# A helical minibinder for a DUF177 protein

The target was a DUF177 domain-containing protein from Eubacteriales. Its binding site centred on a helix and the loop that follows it, bordered by another loop and a strand.

Target sequence: MKIDVSSIVKINGASLDVKFDEAIAELNDLESGFVFTDVVKFEGVLTNASGVLKLNGSLKASYSVKCSRCVKDIEDNLELKVREDIIEGSETADVDAYTYNDNYILLDSILKDNIILNLPVKKVCDDNCKGLCPRCGTNLNEKTCDCKDDYINPQMEALKKFFDN

Starting binder, 86 residues: GAEEFLREVDRMDRAGESNKTIYMTIKEYRTYLFEKLARLKRLARETGDYGYYREPIERVEREEEMVYVRLKHFYRLWQRDLAAAQ

Predicted complex (target, then binder):
């Protein structure tokens, strides 16, 4: 989604209200394990501060991810403050800078970056999650299985001291 | 701390590690900082001794800010690498 900033780029102190309420399909292309099926919501303001456009706003996105222990689907929300400086593309060689070009900003690209940069590495469904039985795959949070806990093959018995440390 | 970690990031970059690998390494370290911050805030709340925990919390917050600048830098380089490969 492009934002036309022509109304503010030549007027120091000018501002423009910005809203975004769309899906960003590229979020699902990164094999992150996070699935974004709903709209990304952003409300903010662009302000011209002596030729630098300052984006300030709030971003909300909903996602699902699998618990790292029991593989149960977790649904959660990401809420962020977004604060970015945006410079005319001809005025900078800084690879880290967001730019506006031909009086347009690619807002969806900026929002995508903020989401990806702030995703957690992994999630658990509960701090006390028991996970899956390694032998049968039973979700131990929901029921017990009849796999014997006292069975230890001879090699695992010799290694037991390392797992208890 | 964060300064030693970021020197290691510089070493990885000079050694030719990919931008994606460096990004992922920094992202894991930043997650560690968030976990540390959450633990400090929880301890402050549970003990009621917010004065004791104020400086450690502020230190981790400053470290996270330093690390985020580098995370974003290598993320942007990685995205540029992807675009150039197309």
């Amino acid at each position: 989604m492009k934002i036309d900033v022509s109304s503010i780029v030549k007027i120091n102190g000018a501002s423009l209200d910005v809203k975004f309420d769309e899906a960003i399909a590229e979020l699902n292309d990164l094999e992150s394990g996070f699935v974004f099926t709903d709209v990304v919501k952003f409300e903010g303001v662009l302000t011209n501060a002596s030729g630098v456009l300052k984006l300030n706003g709030s971003l909300k996105a909903s996602y699902s991810v699998k618990c790292s222990r029991c593989v149960k689907d977790i649904e959660d929300n990401l809420e962020l403050k977004v604060r970015e400086d945006i410079i005319e593309g001809s005025e900078t060689a800084d690879v880290d800078a967001y730019t506006y070009n031909d009086n347009y900003i690619l807002l969806d690209s900026i929002l995508k970056d903020n989401i990806i940069l702030n995703l957690p590495v992994k999630k658990v469904c509960d701090d006390n999650c028991k996970g899956l039985c390694p032998r049968c795959g039973t979700n131990l949070n929901e029921k017990t299985c009849d796999c014997k806990d006292d069975y230890i093959n001879p090699q695992m018995e010799a290694l037991k001291k390392f797992f208890d440390n | 701390g964060a300064e030693e970690f970021l020197r290691e990031v510089d070493r990885m970059d000079r050694a030719g590690e990919s931008n994606k690998t460096i990004y992922m390494t920094i992202k894991e370290y930043r997650t560690y900082l968030f976990e540390k911050l959450a633990r400090l805030k929880r301890l402050a709340r549970e003990t009621g001794d917010y004065g004791y925990y104020r400086e450690p919390i502020e230190r981790v917050e400053r470290e996270e800010e330093m690390v985020y600048v580098r995370l974003k830098h290598f993320y942007r380089l990685w995205q540029r690498d992807l675009a150039a490969a197309q």

Helix 2 of the binder offered hydrogen bonds to the target's backbone around Leu117, while helix 3 surrounded that leucine's side chain and reached the target's acidic Glu84, Asp96 and Asp113. Each trial made a mutation in the best design so far, the incumbent, and was compared with it. All structures, and every gain or loss in binding, were computed and not checked by experiment.

## Helices 2 and 3 across the site

Trial 1 introduced Glu28→Met in helix 2, and predicted binding was essentially unchanged. The glutamate had only grazed target Val121, whereas methionine lay against target Gln155 and Met156. Binder Gly1 and Phe5 also reached target Phe162 and Leu159, respectively. These added contacts brought no clear advantage, and the starting design remained the incumbent.

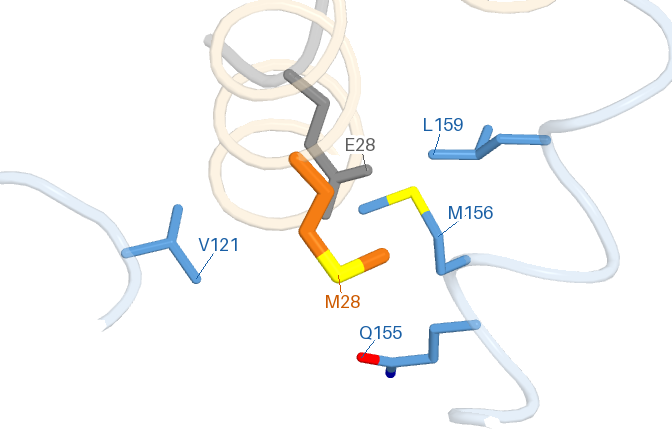
Glu28→Met near target Val121, Gln155, Met156 and Leu159, with the old side chain gray, the new one orange and the target's residues blue. Here and below, any dashes link polar atoms that lie close in one sampled model; only those that persist from model to model count as bonds in the text.

In trial 2, His73→Asn in helix 3 underperformed in silico. Histidine had rested against target Asp96 and hydrogen-bonded to it, but the smaller asparagine scarcely reached it. Binder Arg76 and Arg80 formed new bonds to Asp96, apparently without making up for the lost ring.

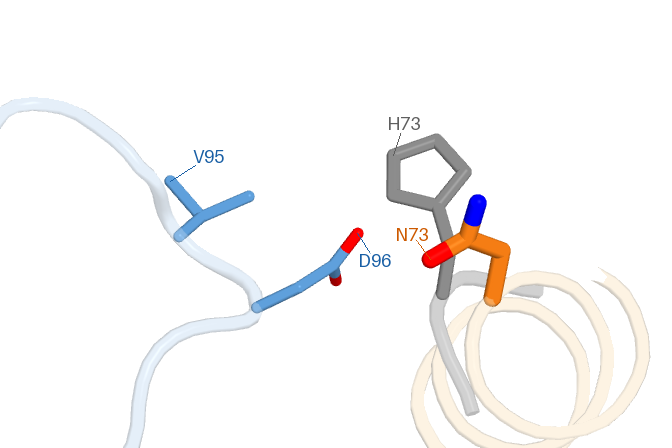
His73→Asn with target Val95 and Asp96.

Trial 3, Arg70→Lys in helix 3, made no appreciable difference to the prediction and was not kept. Neither side chain engaged the target steadily, and the positive charge was conserved.

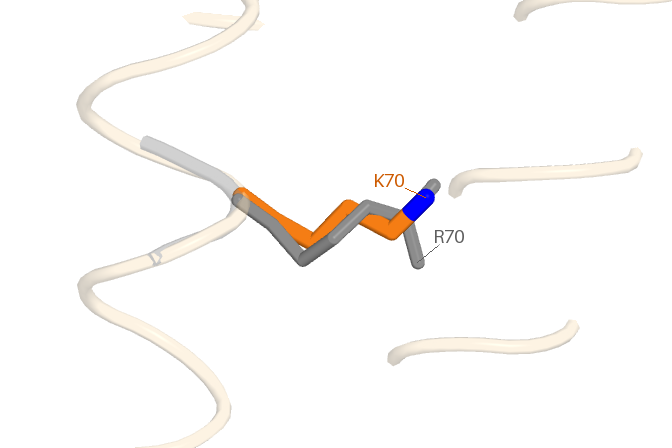
Arg70→Lys, with no target residue near enough to draw.

## Around target Leu117

Trial 4 made Lys27→Ala in helix 2, and the variant was predicted to bind more weakly. Lysine had hydrogen-bonded to the backbone of target Ile116, Leu117 and Leu119, while alanine merely brushed Val121. Carbonyls at the end of a helix often lack partners and suit a positive hydrogen-bond donor, so removing that donor probably caused the loss.

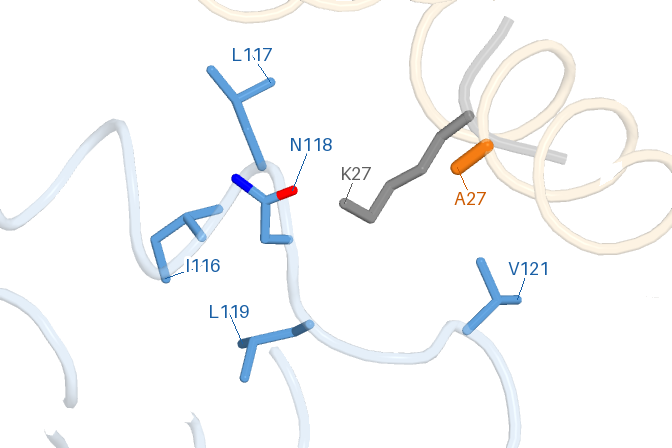
Lys27→Ala with target Ile116 to Leu119 and Val121.

Tyr23→Arg, also in helix 2, underperformed by a wide margin in silico in trial 5. Tyrosine had made only glancing contact with target Ile116 and Leu117. With arginine the binder docked differently, and the new side chain lightly touched target Glu84, Asp96 and Leu117. The added charge may have favored another orientation, although such faint contacts do not establish a cause.

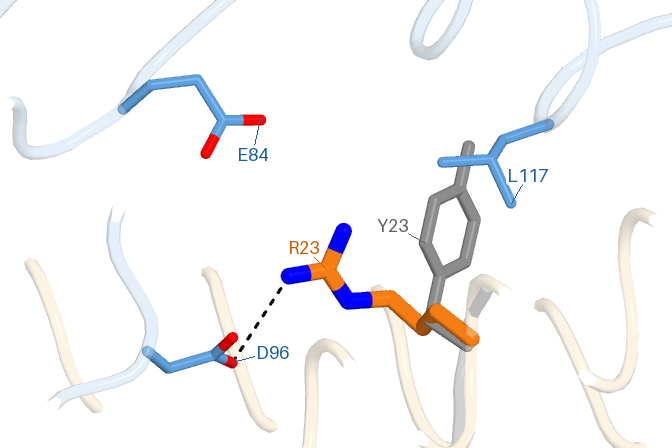
Tyr23→Arg with target Glu84, Asp96 and Leu117, the old binder overlaid on the new pose.

Trial 6 tested Lys27→Tyr, which weakened predicted binding. The ring lay along target Leu117, Leu119 and Val121, and a backbone hydrogen bond to Leu119 remained, but those to Ile116 and Leu117 disappeared. Extra packing seemed a poor exchange for lysine's polar bonds.

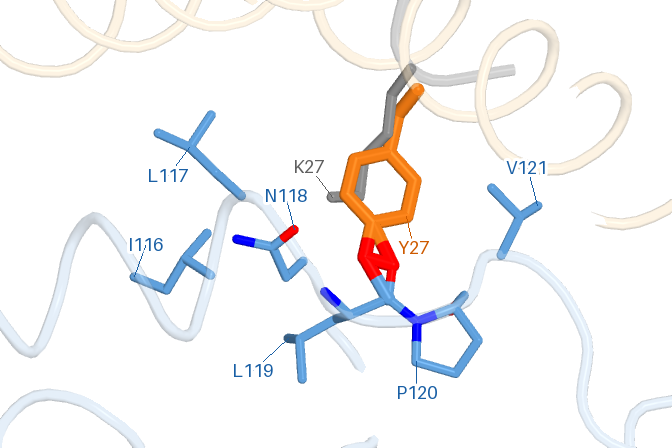
Lys27→Tyr with target Ile116 to Val121.

In trial 7, Leu71→Phe in helix 3 finished about level with the incumbent in silico and was set aside. Both hydrophobic side chains leaned on target Leu117. New contacts elsewhere, including a salt bridge from binder Lys20 to target Glu31, may have offset the loss of some hydrogen bonds made by binder Lys27 and Arg30.

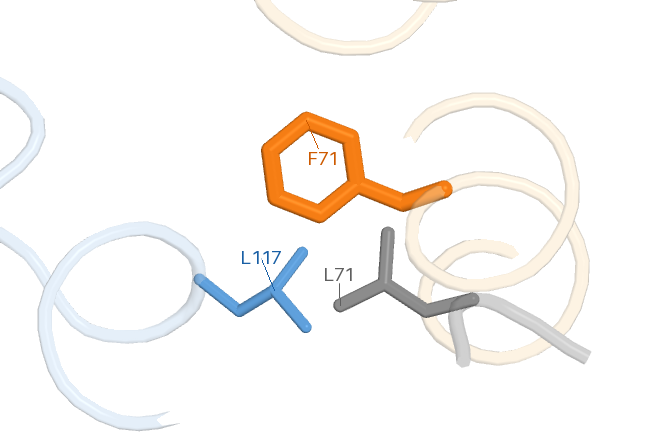
Leu71→Phe with target Leu117.

## Helix 2 and the periphery of the interface

Trial 8 introduced Phe34→Met in helix 2. This variant was predicted to bind more tightly and became the incumbent. Neither residue held a steady contact with the target, so the contacts leave the gain unexplained.

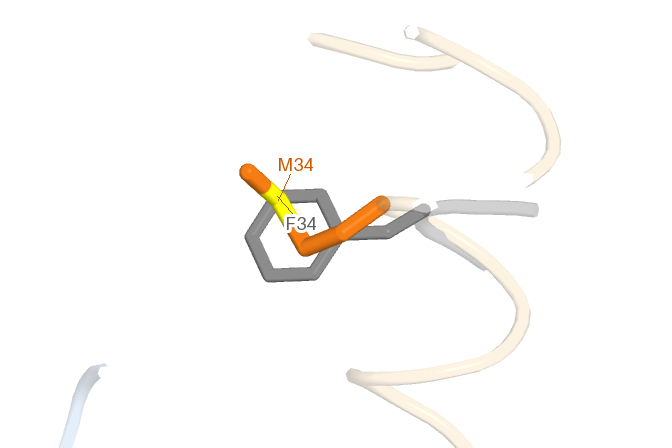
Phe34→Met, with no target residue near enough to draw.

Trial 9 repeated Glu28→Met, now alongside Met34, and the design outperformed the incumbent in silico. Glutamate had rested on target Val121, and methionine again settled against target Gln155 and Met156. Binder Met34 now met target Pro120 and binder Arg76 met target Val95, although Lys27 lost its bond to target Leu117. Replacing a carboxylate in these largely nonpolar surroundings plausibly helped, but the neutral result of trial 1 suggests that the benefit depended on residue 34. Both methionines were carried forward.

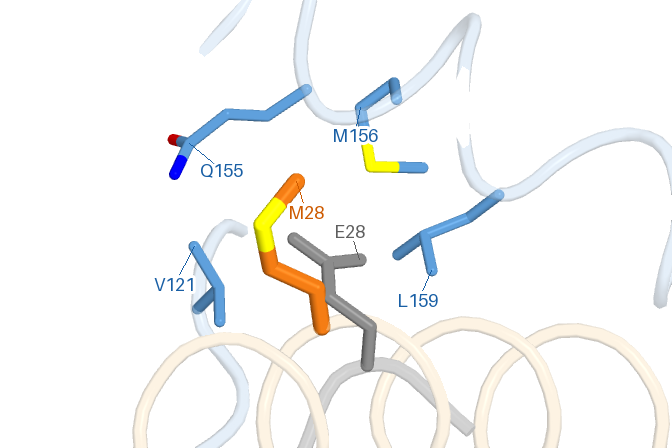
Glu28→Met with target Val121, Gln155, Met156 and Leu159.

Predicted binding held steady in trial 10, with Glu61→Gln in helix 3. Neither the acid nor the amide had a lasting partner on the target, and the incumbent stood.

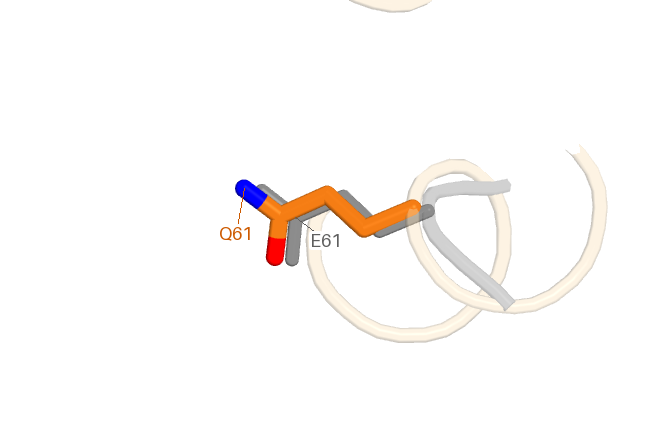
Glu61→Gln, with no target residue near enough to draw.

In trial 11, Arg30→Gln in helix 2 gave a design predicted to bind more tightly. Glutamine preserved arginine's hydrogen bond to the backbone of target Leu117 but gave up the one to Asn118. Binder Met34 came to rest against Asn118, and Lys27 recovered its bond to Leu117. The shorter, neutral donor may have let its neighbors seat better. Gln30 joined Met28 and Met34 in the incumbent.

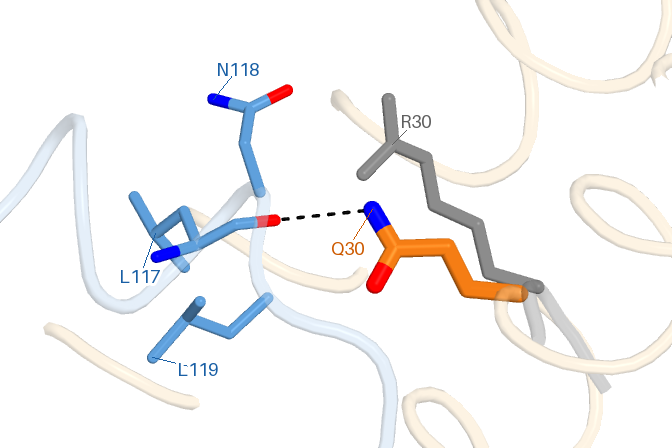
Arg30→Gln with target Leu117, Asn118 and Leu119.

Trial 12 placed Glu8→Val in helix 1, with little computed effect, and was not kept. Valine lost the glutamate's contact with target Phe162, suggesting that this contact contributed little. Elsewhere, binder Thr31 met target Val121 while binder Lys72 parted from target Tyr98.

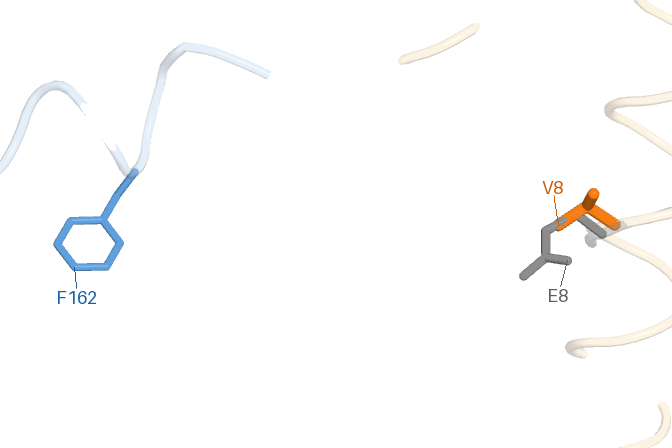
Glu8→Val with target Phe162.

Glu64→Leu in helix 3 roughly matched the incumbent in silico in trial 13 and did not replace it. Neither residue engaged the target consistently, so the new hydrophobic surface apparently found no partner there. Binder Lys72 again lost touch with target Tyr98.

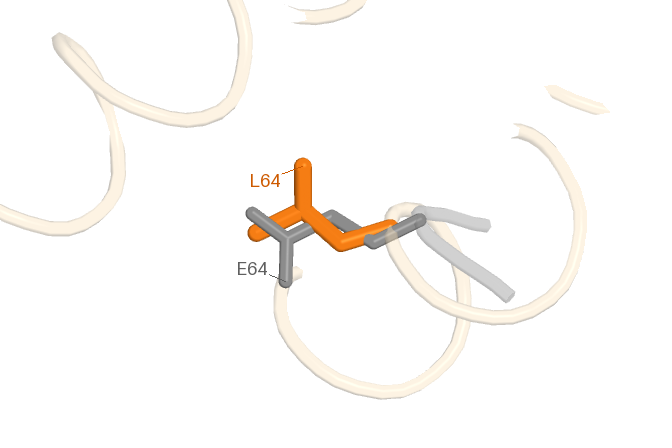
Glu64→Leu, with no target residue near enough to draw.

## The amino-terminal part of helix 2

Trial 14 applied Lys27→Tyr to the updated incumbent, and the variant was predicted to bind far more weakly. Lysine had bonded to the backbone of target Ile116, Leu117 and Leu119 and lain against Val121. With tyrosine the binder could not be placed reliably, so no new contacts could be interpreted. The direction agreed with trial 6.

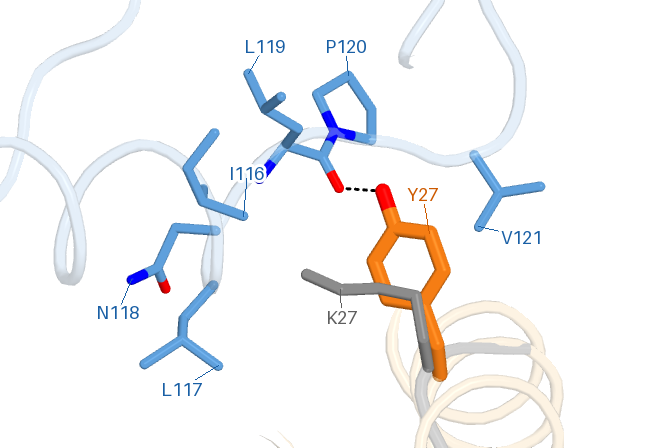
Lys27→Tyr with target Ile116 to Val121.

In trial 15, Thr21→Glu left predicted binding about where it was, and threonine was retained. Position 21 made no persistent target contact in either form. Binder Thr31 gained a contact with target Val121, without evident benefit.

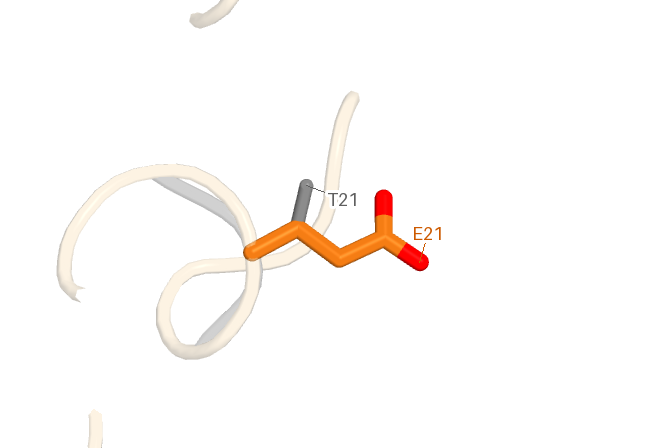
Thr21→Glu, with no target residue near enough to draw.

Trial 16, Lys27→Arg, greatly underperformed in silico. Arginine kept the backbone bonds to target Ile116 and Leu119 and the contact with Val121, but not the bond to Leu117. Binder Thr31 shifted from target Pro120 to Val121, and binder Met34 lost both Asn118 and Pro120. The broad guanidinium group may have disturbed the seating of helix 2. Together with alanine and tyrosine, this suggests that the site needs lysine's reach and compact tip, and that positive charge alone is insufficient.

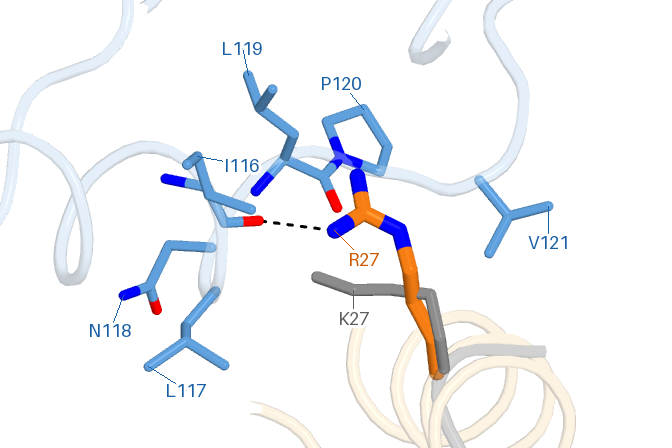
Lys27→Arg with target Ile116 to Val121.

## Helix 3 and the loop around target Asp96

Trial 17 made Arg76→Leu, and predicted binding was comparable to the incumbent's. Arginine had formed a salt bridge with target Asp113, hydrogen-bonded to the backbone of Val95 and Ala97, and lain against Val95 and Tyr98. Leucine simply nestled against target Asp96 and Tyr98, while binder Arg80 took up a bond to the Val95 backbone. That substitute bond and the leucine's packing may have compensated for the polar losses. Arg76 was retained.

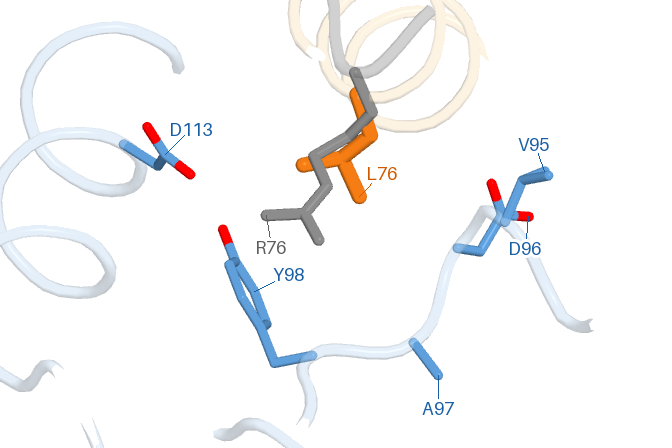
Arg76→Leu with target Val95 to Tyr98 and Asp113.

## The interface as a whole

The best design was that of trial 11, carrying Glu28→Met/Arg30→Gln/Phe34→Met. It was predicted to bind far more tightly than the starting binder, and its interface was modelled with confidence.

Final binder: GAEEFLREVDRMDRAGESNKTIYMTIKMYQTYLMEKLARLKRLARETGDYGYYREPIERVEREEEMVYVRLKHFYRLWQRDLAAAQ

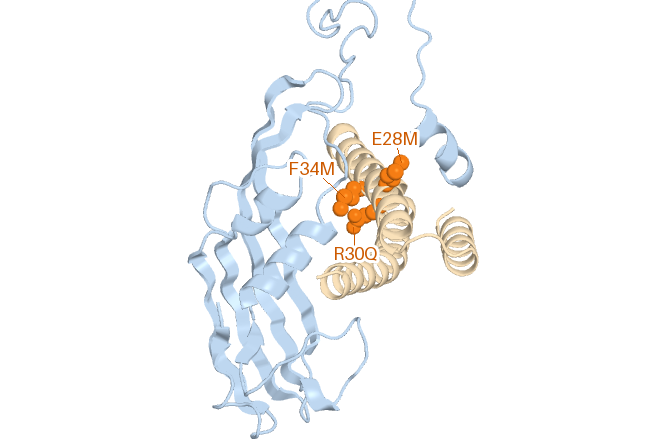
The final complex, with the target pale blue, the binder pale orange and the side chains of Glu28→Met/Arg30→Gln/Phe34→Met as orange spheres.

The predictions favored a binder whose helix 2 donates hydrogen bonds to the backbone around target Leu117, using lysine at position 27 and glutamine at 30. They also favored flexible, nonpolar methionines on either side: Met34 against target Asn118 and Pro120 and, in its company, Met28 near target Leu159. On helix 3, histidine at 73 suited target Asp96, position 71 accepted leucine or phenylalanine, and position 76 accepted arginine or leucine.

Other modelled contacts went untested. Binder Tyr68, Lys72 and Tyr75 surrounded target Leu117, and binder Phe5, Tyr29 and Tyr32 met the aromatic patch of target Phe162 and Phe163. Binder Glu35, Lys36 and Arg42 supplied salt bridges.

The predictions argued against alanine, tyrosine or arginine at binder position 27, arginine at 23 and asparagine at 73, and offered no reward for the changes in charge at 8, 21, 61 and 64.